The target is a cupin domain-containing protein of the (S)-ureidoglycine aminohydrolase type, from Pseudomonadota.

Target sequence: MLPALLNQTAPELQPWGTPEDIGAETLEGPIAVAGLLVLGTPETAISAGYYSATRGRYRVVYPFHEHATVLEGRVTITATATGRSVTYGPGDSWVITRGEELIWSIETDIVRKFYFATTGDL

The binder is a nanobody, starting as: QVQLVESGGGLVQAEGSLRLSCLVSGDLFGLLAMGWYRQAPGKQREFVARINLVDRISYADSVRGRFTISKDNSKKTLYLQMGSLQPEDTAVYYCRLFAFGVYWGQGTQVTVSS

A model of the two together, with the target as the first chain:
């Protein structure tokens, strides 16, 4: 069991660099991103972990199918194909599928999520 | 286990060319961000070029127009074609893969003589 509670102290996340360092594109920055795997490895099809990003905007094409819950902060995610835009705060969740192009607009000093992801087919 | 093995470094005269290769073992090639970084003696490691899963490419300003990043999915190999080399390009060049964490290769030495 790997709990992620809204009011718990977050684990220390590892610096991952900028959005460009994880395959995304900064639109309005600077942005620092960080993460920690708690299930799986870089080679496994299934993984879970924590991710954070600081205030700014970036574009990303999702490399996996993801369910995630926001633990802290606020992010607006816009699907570029449709223009649909949703704002997520603590306790809100999404499902994003591999290949979706999205814009993340981080509206607080930091946003932090707990995610479950797979690179497998649906 | 992902392993990255660089090759193609060496000694070259100024204005010369080299092609670096990074062979990626494992199943994560081409799915996530991949790139090249370099470290000159006494300096911090710096970004050179990267390519993401939709083939969006970025270059450092210092190499734009001279270096070309590319990949071959069937060979699981990332390339850096380096042209118009200058002594300032002398460094150890590292292949980097991001896949829910950061992987580095062992590095390959590039030395550009004047």
């Amino acid at each position: 069991m790997l709990p992620a509670l809204l009011n718990q102290t977050a684990p220390e996340l590892q610096p991952w660099g900028t959005p460009e360092d994880i395959g995304a594109e900064t639109l309005e920055g600077p942005i620092a991103v960080a993460g920690l795997l708690v299930l799986g490895t870089p080679e496994t099809a299934i993984s879970a972990g924590y991710y954070s990003a600081t205030r700014g905007r970036y574009r990303v094409v999702y490399p996996f199918h993801e369910h995630a819950t926001v633990l802290e902060g606020r992010v607006t995610i816009t699907a570029t194909a449709t223009g649909r835009s949703v704002t997520y705060g603590p306790g809100d969740s999404w499902v994003i599928t591999r290949g979706e192009e999205l814009i993340w607009s981080i509206e607080t000093d930091i946003v932090r999520k707990f995610y479950f992801a797979t690179t497998g087919d649906l | 286990q992902v392993q990255l093995v660089e090759s193609g470094g060496g000694l070259v005269q100024a204005e010369g060319s080299l092609r670096l290769s990074c062979l990626v073992s494992g199943d994560l090639f081409g799915l996530l961000a991949m790139g090249w970084y370099r470290q000159a003696p006494g300096k911090q490691r710096e970004f050179v070029a990267r390519i993401n899963l939709v083939d969006r490419i970025s270059y450092a300003d210092s190499v734009r127009g001279r270096f070309t990043i590319s990949k071959d999915n069937s060979k699981k190999t990332l390339y850096l074609q380096m042209g118009s080399l200058q002594p300032e390009d002398t460094a150890v060049y590292y292949c980097r893969l991001f896949a829910f964490g950061v992987y580095w290769g062992q590095g390959t030495q590039v030395t550009v003589s004047s």

The target's site includes a helical stretch (E20, D21, I22), strand residues such as W16, L37, V61 and Y115, and loops carrying T41 to T44, P63 and F64. Both chains are numbered sequentially, without an antibody scheme.

Every structure here, and every gain or loss in binding, is computed rather than measured. Each round mutates the binder of best predicted affinity so far, the incumbent.

What happens with R to H at position 56 in CDR2 and Y to L at position 103 in CDR3? The starting nanobody has no reliable placement on the target, so neither has known partners. Predicted affinity falls. The variant is also unplaced, leaving no contacts to explain why.

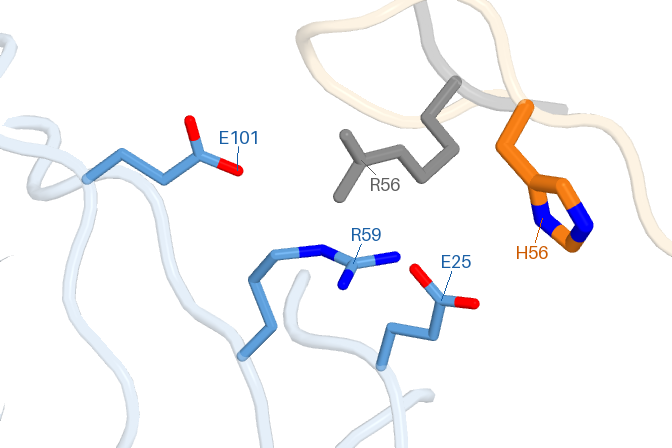
R to H at position 56 with target E25, R59 and E101, showing the old side chain in gray, the new in orange and target residues in blue. Dashes in these pictures mark polar contacts in a single prediction; the text counts only contacts that most of the models share.

How about L to F at position 31 and L to V at position 32, both in CDR1? Again, the old residues have no known partners. The pair comes out behind in the prediction, and without a dependable model the cause stays open.

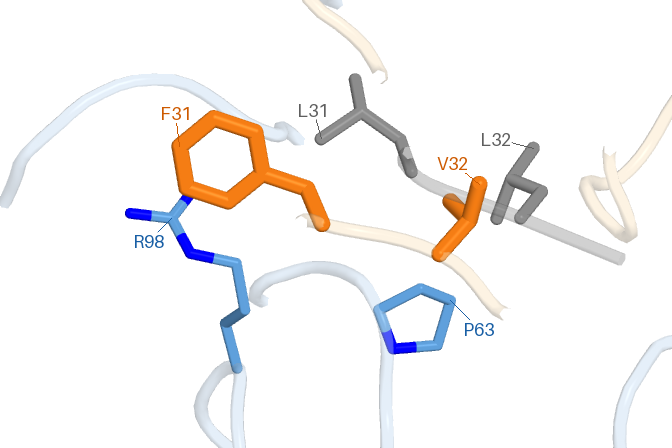
L to F at position 31 and L to V at position 32, with target P63 and R98.

What about L to H at position 28 and L to M at position 32? Neither CDR1 leucine has established contacts. Predicted binding is stronger, and this becomes the incumbent. The nanobody now settles into place: its H28 lies against target P42 and E43 and hydrogen-bonds to their backbone, while its M32 rests on target P63 and F64. A polar anchor and a flexible hydrophobic chain plausibly suit these loops, though their shares cannot be separated.

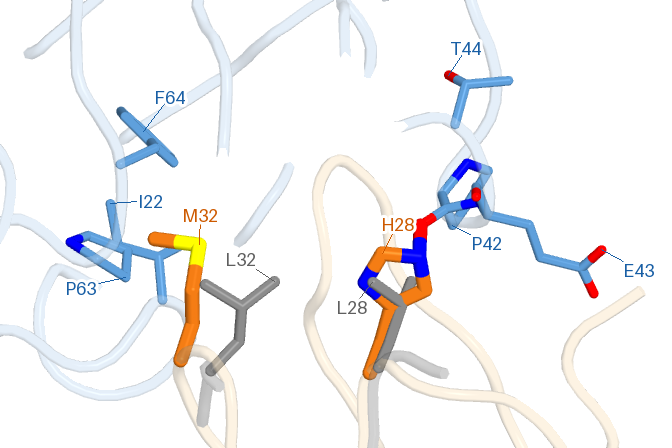
L to H at position 28 and L to M at position 32, with target P42, E43, P63 and F64.

What follows from L to F at position 31 with F to N at position 98? Binder L31 grazes target P63, and F98, in CDR3, presses against target W16 and I22. Predicted affinity falls sharply, and the placement becomes uncertain. Small, polar asparagine probably covers that hydrophobic patch poorly, but either mutation could contribute.

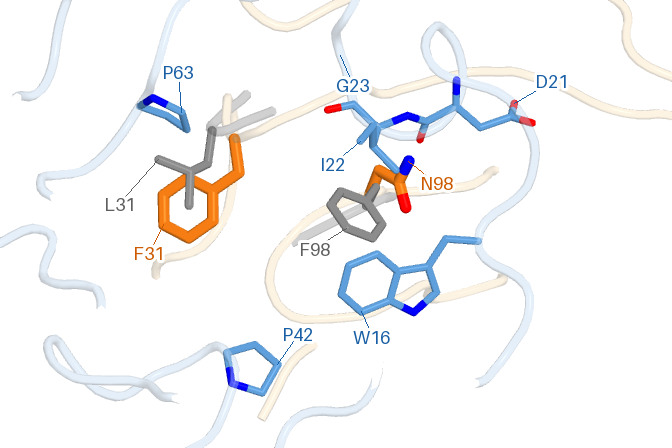
F to N at position 98 and L to F at position 31, overlaid on the earlier pose, with target W16, I22 and P63.

How does R to K at position 50 fare? This CDR2 arginine lies along target E20 and forms a salt bridge with target D21. The mutation is expected to reduce affinity greatly, and no reliable pose remains. Lysine keeps the charge, so arginine's reach and broad hydrogen-bonding head probably matter.

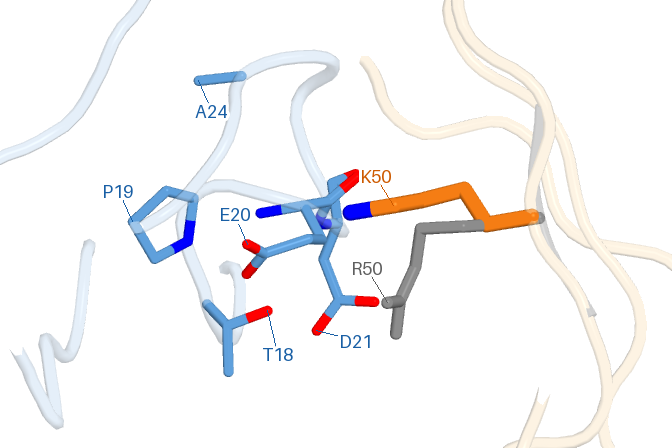
R to K at position 50, overlaid on the earlier pose, with target E20 and D21.

What does G to Y at position 101 do? This CDR3 glycine only brushes target W16. Predicted binding is much weaker, with no trustworthy placement. The ring may lack room, or the loop may need glycine's backbone freedom.

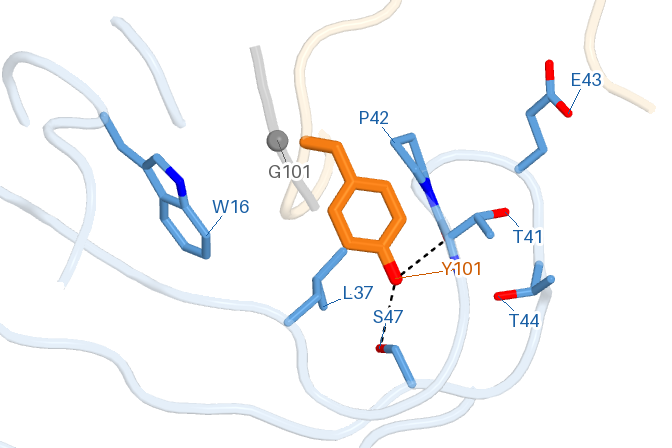
G to Y at position 101, with target W16, L37 and P42.

What about L to A at position 31 with Y to D at position 103? Binder L31 skims target P63, and Y103 sits on target P42. The variant comes out far behind in the prediction and cannot be placed with confidence. Aspartate gives up ring-on-proline packing and may bring negative charge near target E43, although the alanine could also cost something.

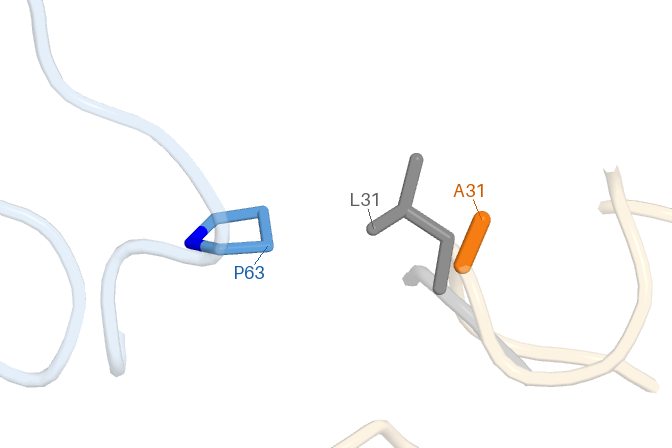
L to A at position 31, overlaid on the earlier pose, with target P63.

How do R to G at position 56 and A to S at position 99 fare? Binder R56 forms salt bridges with target E25 and E101, despite the like charge of target R59 nearby; binder A99 grazes target P42. The pair is expected to hurt binding, and the pose turns uncertain. Losing the salt bridges is a plausible cause, though it is not isolated.

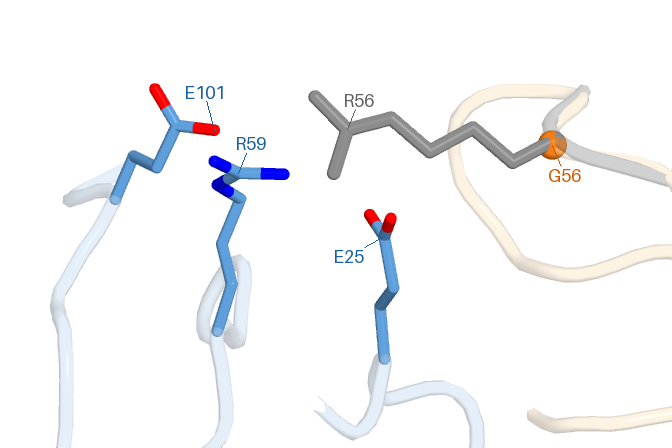
R to G at position 56, overlaid on the earlier pose, with target E25, R59 and E101.

What happens with M to I at position 34 and L to H at position 53? Binder M34, in CDR1, has no lasting target contact, while L53, in CDR2, leans on target P63. Predicted affinity rises sharply, giving a new incumbent. Binder H53 keeps that packing and adds a hydrogen bond to the backbone of target V61. Elsewhere, binder F100 gains contact with target S47 and Y115, while H28 loses its bond to target E43. The added hydrogen bond is an attractive explanation, but binder I34, still without steady contact, could help by shaping the fold.

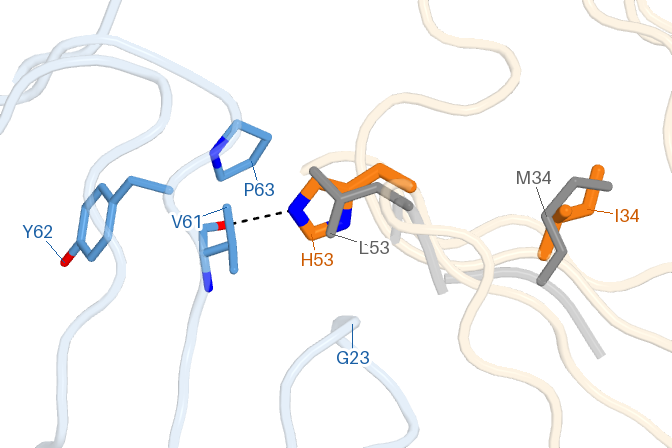
L to H at position 53 and M to I at position 34, with target V61, Y62 and P63.

What comes of M to I at position 32 and H to I at position 53? Binder M32 now touches target I22, P63 and F64, and H53 bonds to target V61 beside P63. Predicted binding is far weaker. At 32, isoleucine misses target I22; at 53, it keeps target P63 but cannot supply the hydrogen bond. Binder L31 and H28 also lose contacts. Hydrophobicity alone seems insufficient for these two positions.

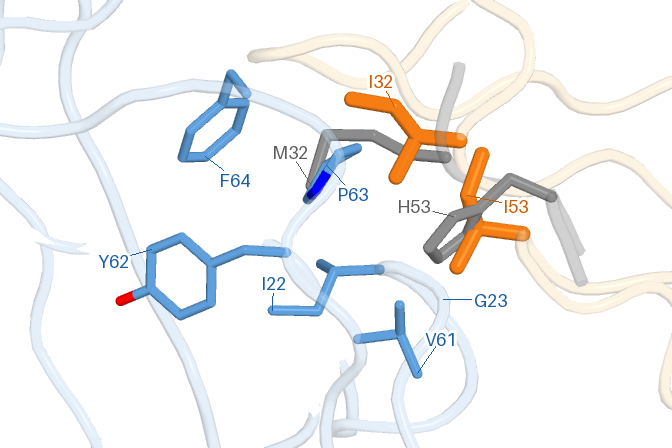
M to I at position 32 and H to I at position 53, with target I22, V61, P63 and F64.

How about L to F at position 31 with N to T at position 52? Binder L31 now rests on target P63 and T119, and N52, in CDR2, hydrogen-bonds to the backbone of target G23. Predicted affinity falls. Phenylalanine finds no steady partner, and threonine touches target G23 without the bond. Binder A99 gains packing on target P42, but Q1 and H28 lose hydrogen bonds to that loop, suggesting a shifted fit.

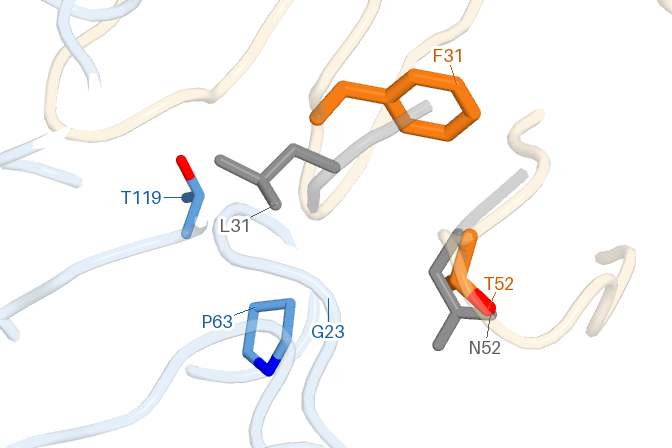
L to F at position 31 and N to T at position 52, with target G23, P63 and T119.

What do F to S at position 100 and Y to Q at position 103 do? Binder F100 nestles among target L37, S47, F64 and Y115, and Y103 covers target P42. The pair is expected to reduce affinity severely, and no dependable pose survives. Removing both CDR3 rings probably leaves a largely hydrophobic surface uncovered.

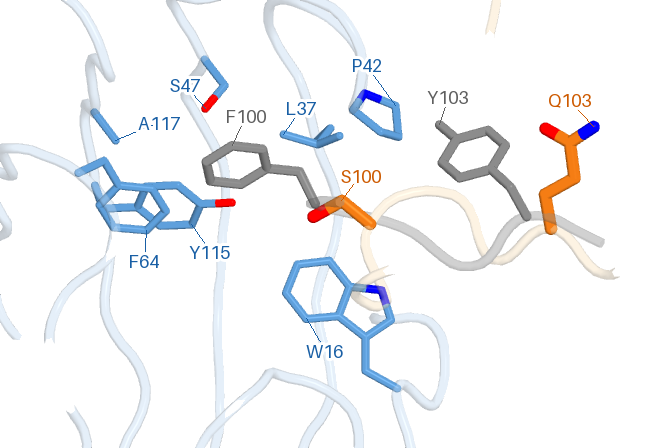
F to S at position 100 and Y to Q at position 103, with target L37, P42, F64 and Y115.

How does A to R at position 33 fare? This CDR1 alanine sits against target I22. The variant comes out far behind in the prediction. Arginine touches target I22 and G23 but makes no salt bridge with the nearby acids, while binder Q1, V2 and H28 lose hydrogen bonds to target E43 or P42. Its bulk probably nudges the nanobody out of register.

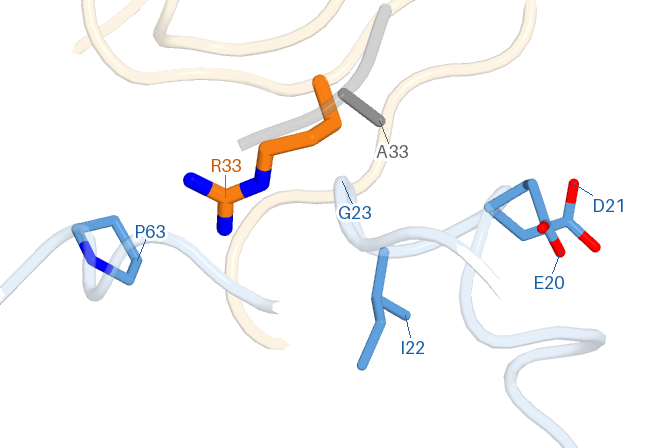
A to R at position 33, with target D21, I22 and G23.

What about A to P at position 33 with F to G at position 98? Both old residues touch target I22, and binder F98 also meets target W16. Predicted affinity drops steeply. Proline contacts target D21, I22 and G23, but glycine merely skims D21. Binder M32 slips off target I22 and F64, and L31 off target P63. The small contacts gained apparently cannot replace the lost hydrophobic packing.

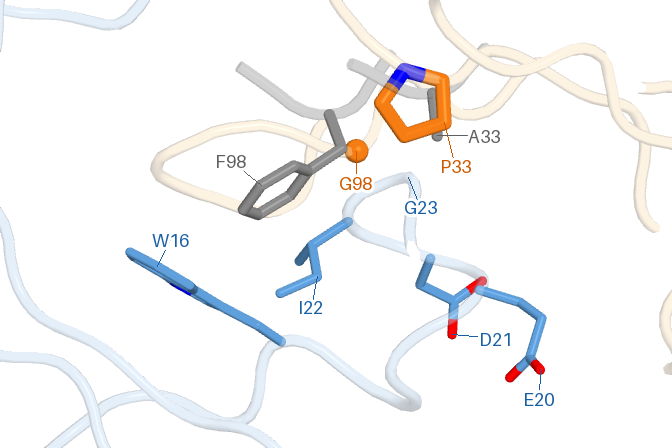
A to P at position 33 and F to G at position 98, with target W16, D21, I22 and G23.

What follows from M to L at position 32 and F to V at position 100? Binder M32 spans target I22, P63 and F64, while F100 meets target L37, S47, F64 and Y115. Predicted binding is much weaker. Leucine retains only target P63, and valine lies against target L37, T41 and P42. Neither reaches target F64, so length and shape likely matter even among hydrophobic residues.

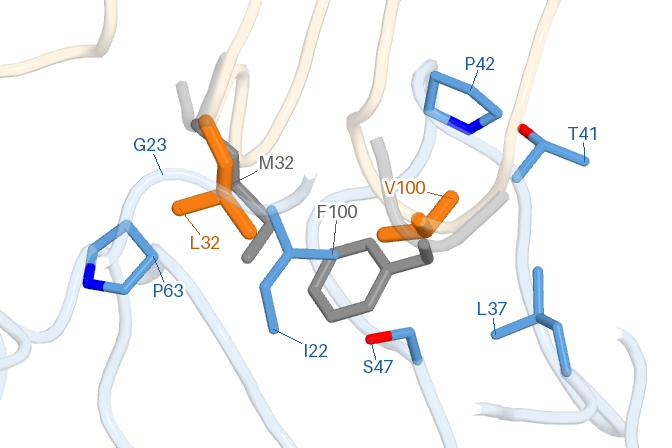
F to V at position 100 and M to L at position 32, with target I22, L37, P42 and P63.

How do L to G at position 31 and F to H at position 100 fare? Binder L31 touches target P63 and T119, and F100 occupies the patch around target F64 and Y115. The pair is expected to hurt binding. Glycine makes no lasting contact; histidine keeps target L37, S47 and F64 but misses Y115. Binder V2, M32 and R56 also lose contacts. A smaller, more polar ring may be only a partial substitute.

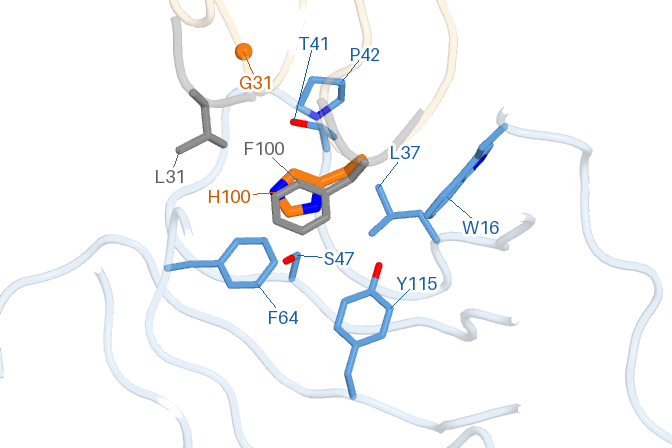
F to H at position 100 and L to G at position 31, with target L37, S47, F64 and Y115.

What happens with N to K at position 52 and A to W at position 99? Binder N52 bonds to the backbone of target G23, and A99 lightly touches target P42. Predicted affinity falls a long way, and the placement becomes unreliable. Both replacements are larger, so crowding is plausible, as is loss of the hydrogen bond.

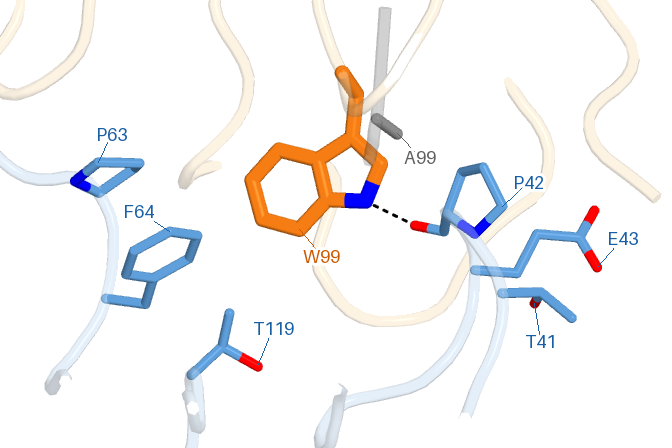
A to W at position 99, with target T41, P42 and E43.

What comes of M to Y at position 32 with A to R at position 33? Both old residues touch target I22, and binder M32 also reaches target P63 and F64. The variant comes out far behind in the prediction, with no settled pose. This arginine is already unfavorable alone, so tyrosine's share is unclear.

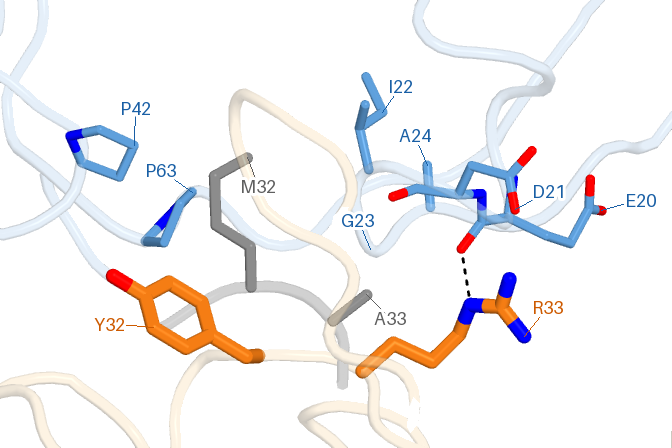
A to R at position 33 and M to Y at position 32, with target I22, G23 and P63.

What does S to D at position 58 do? This CDR2 serine has no persistent target contact. The mutation is expected to enhance affinity and joins the incumbent. Aspartate only brushes target E20, another acid, so the contacts do not explain the gain.

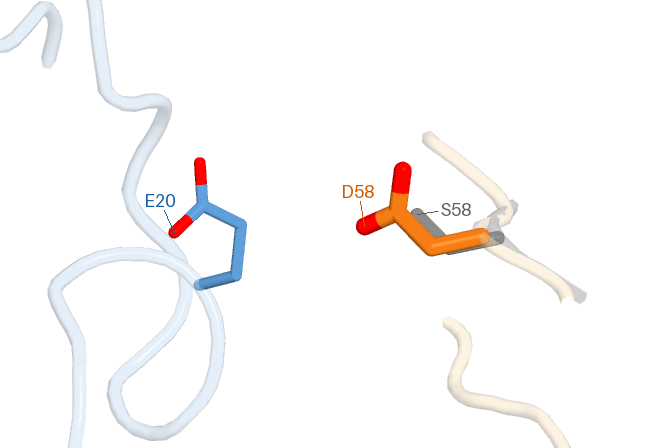
S to D at position 58, with target E20.

This design is the best overall, with far stronger predicted binding than the start and a confidently modelled interface. It carries H28, M32, I34, H53 and D58.

Final sequence: QVQLVESGGGLVQAEGSLRLSCLVSGDHFGLMAIGWYRQAPGKQREFVARINHVDRIDYADSVRGRFTISKDNSKKTLYLQMGSLQPEDTAVYYCRLFAFGVYWGQGTQVTVSS

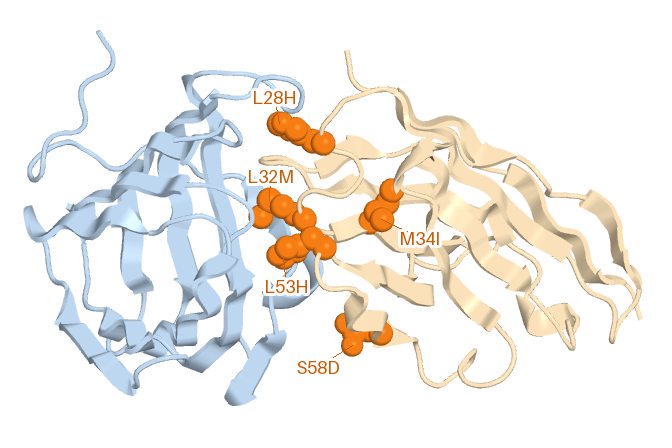
The whole final complex, target pale blue and binder pale orange, with side chains that differ from the start as orange spheres.

Against this target, the predictions favor hydrophobic packing surrounded by well-placed polar anchors. The packing comes from binder F98 on target W16 and I22, F100 among target L37, F64 and Y115, and Y103 on target P42, joined by a flexible M32 reaching target I22 and F64 and by L31 on target P63.

The anchors largely address the target's backbone: binder H28 bonds to target P42 and T44, N52 to target G23, and H53 to target V61. Binder arginines at 50 and 56 pair with target D21 and E25. The untested binder residues Q1, V2, Y37 and R96 add further hydrogen bonds, and D58 is favored for unclear reasons.

The predictions argue against bulk at binder positions 33 and 101, and against lysine for arginine at 50, each tested alone. From paired mutations, and so less certainly, they also discourage enlarging position 99, shrinking the CDR3 rings, replacing M32 with a branched side chain, and giving up the backbone hydrogen bonds.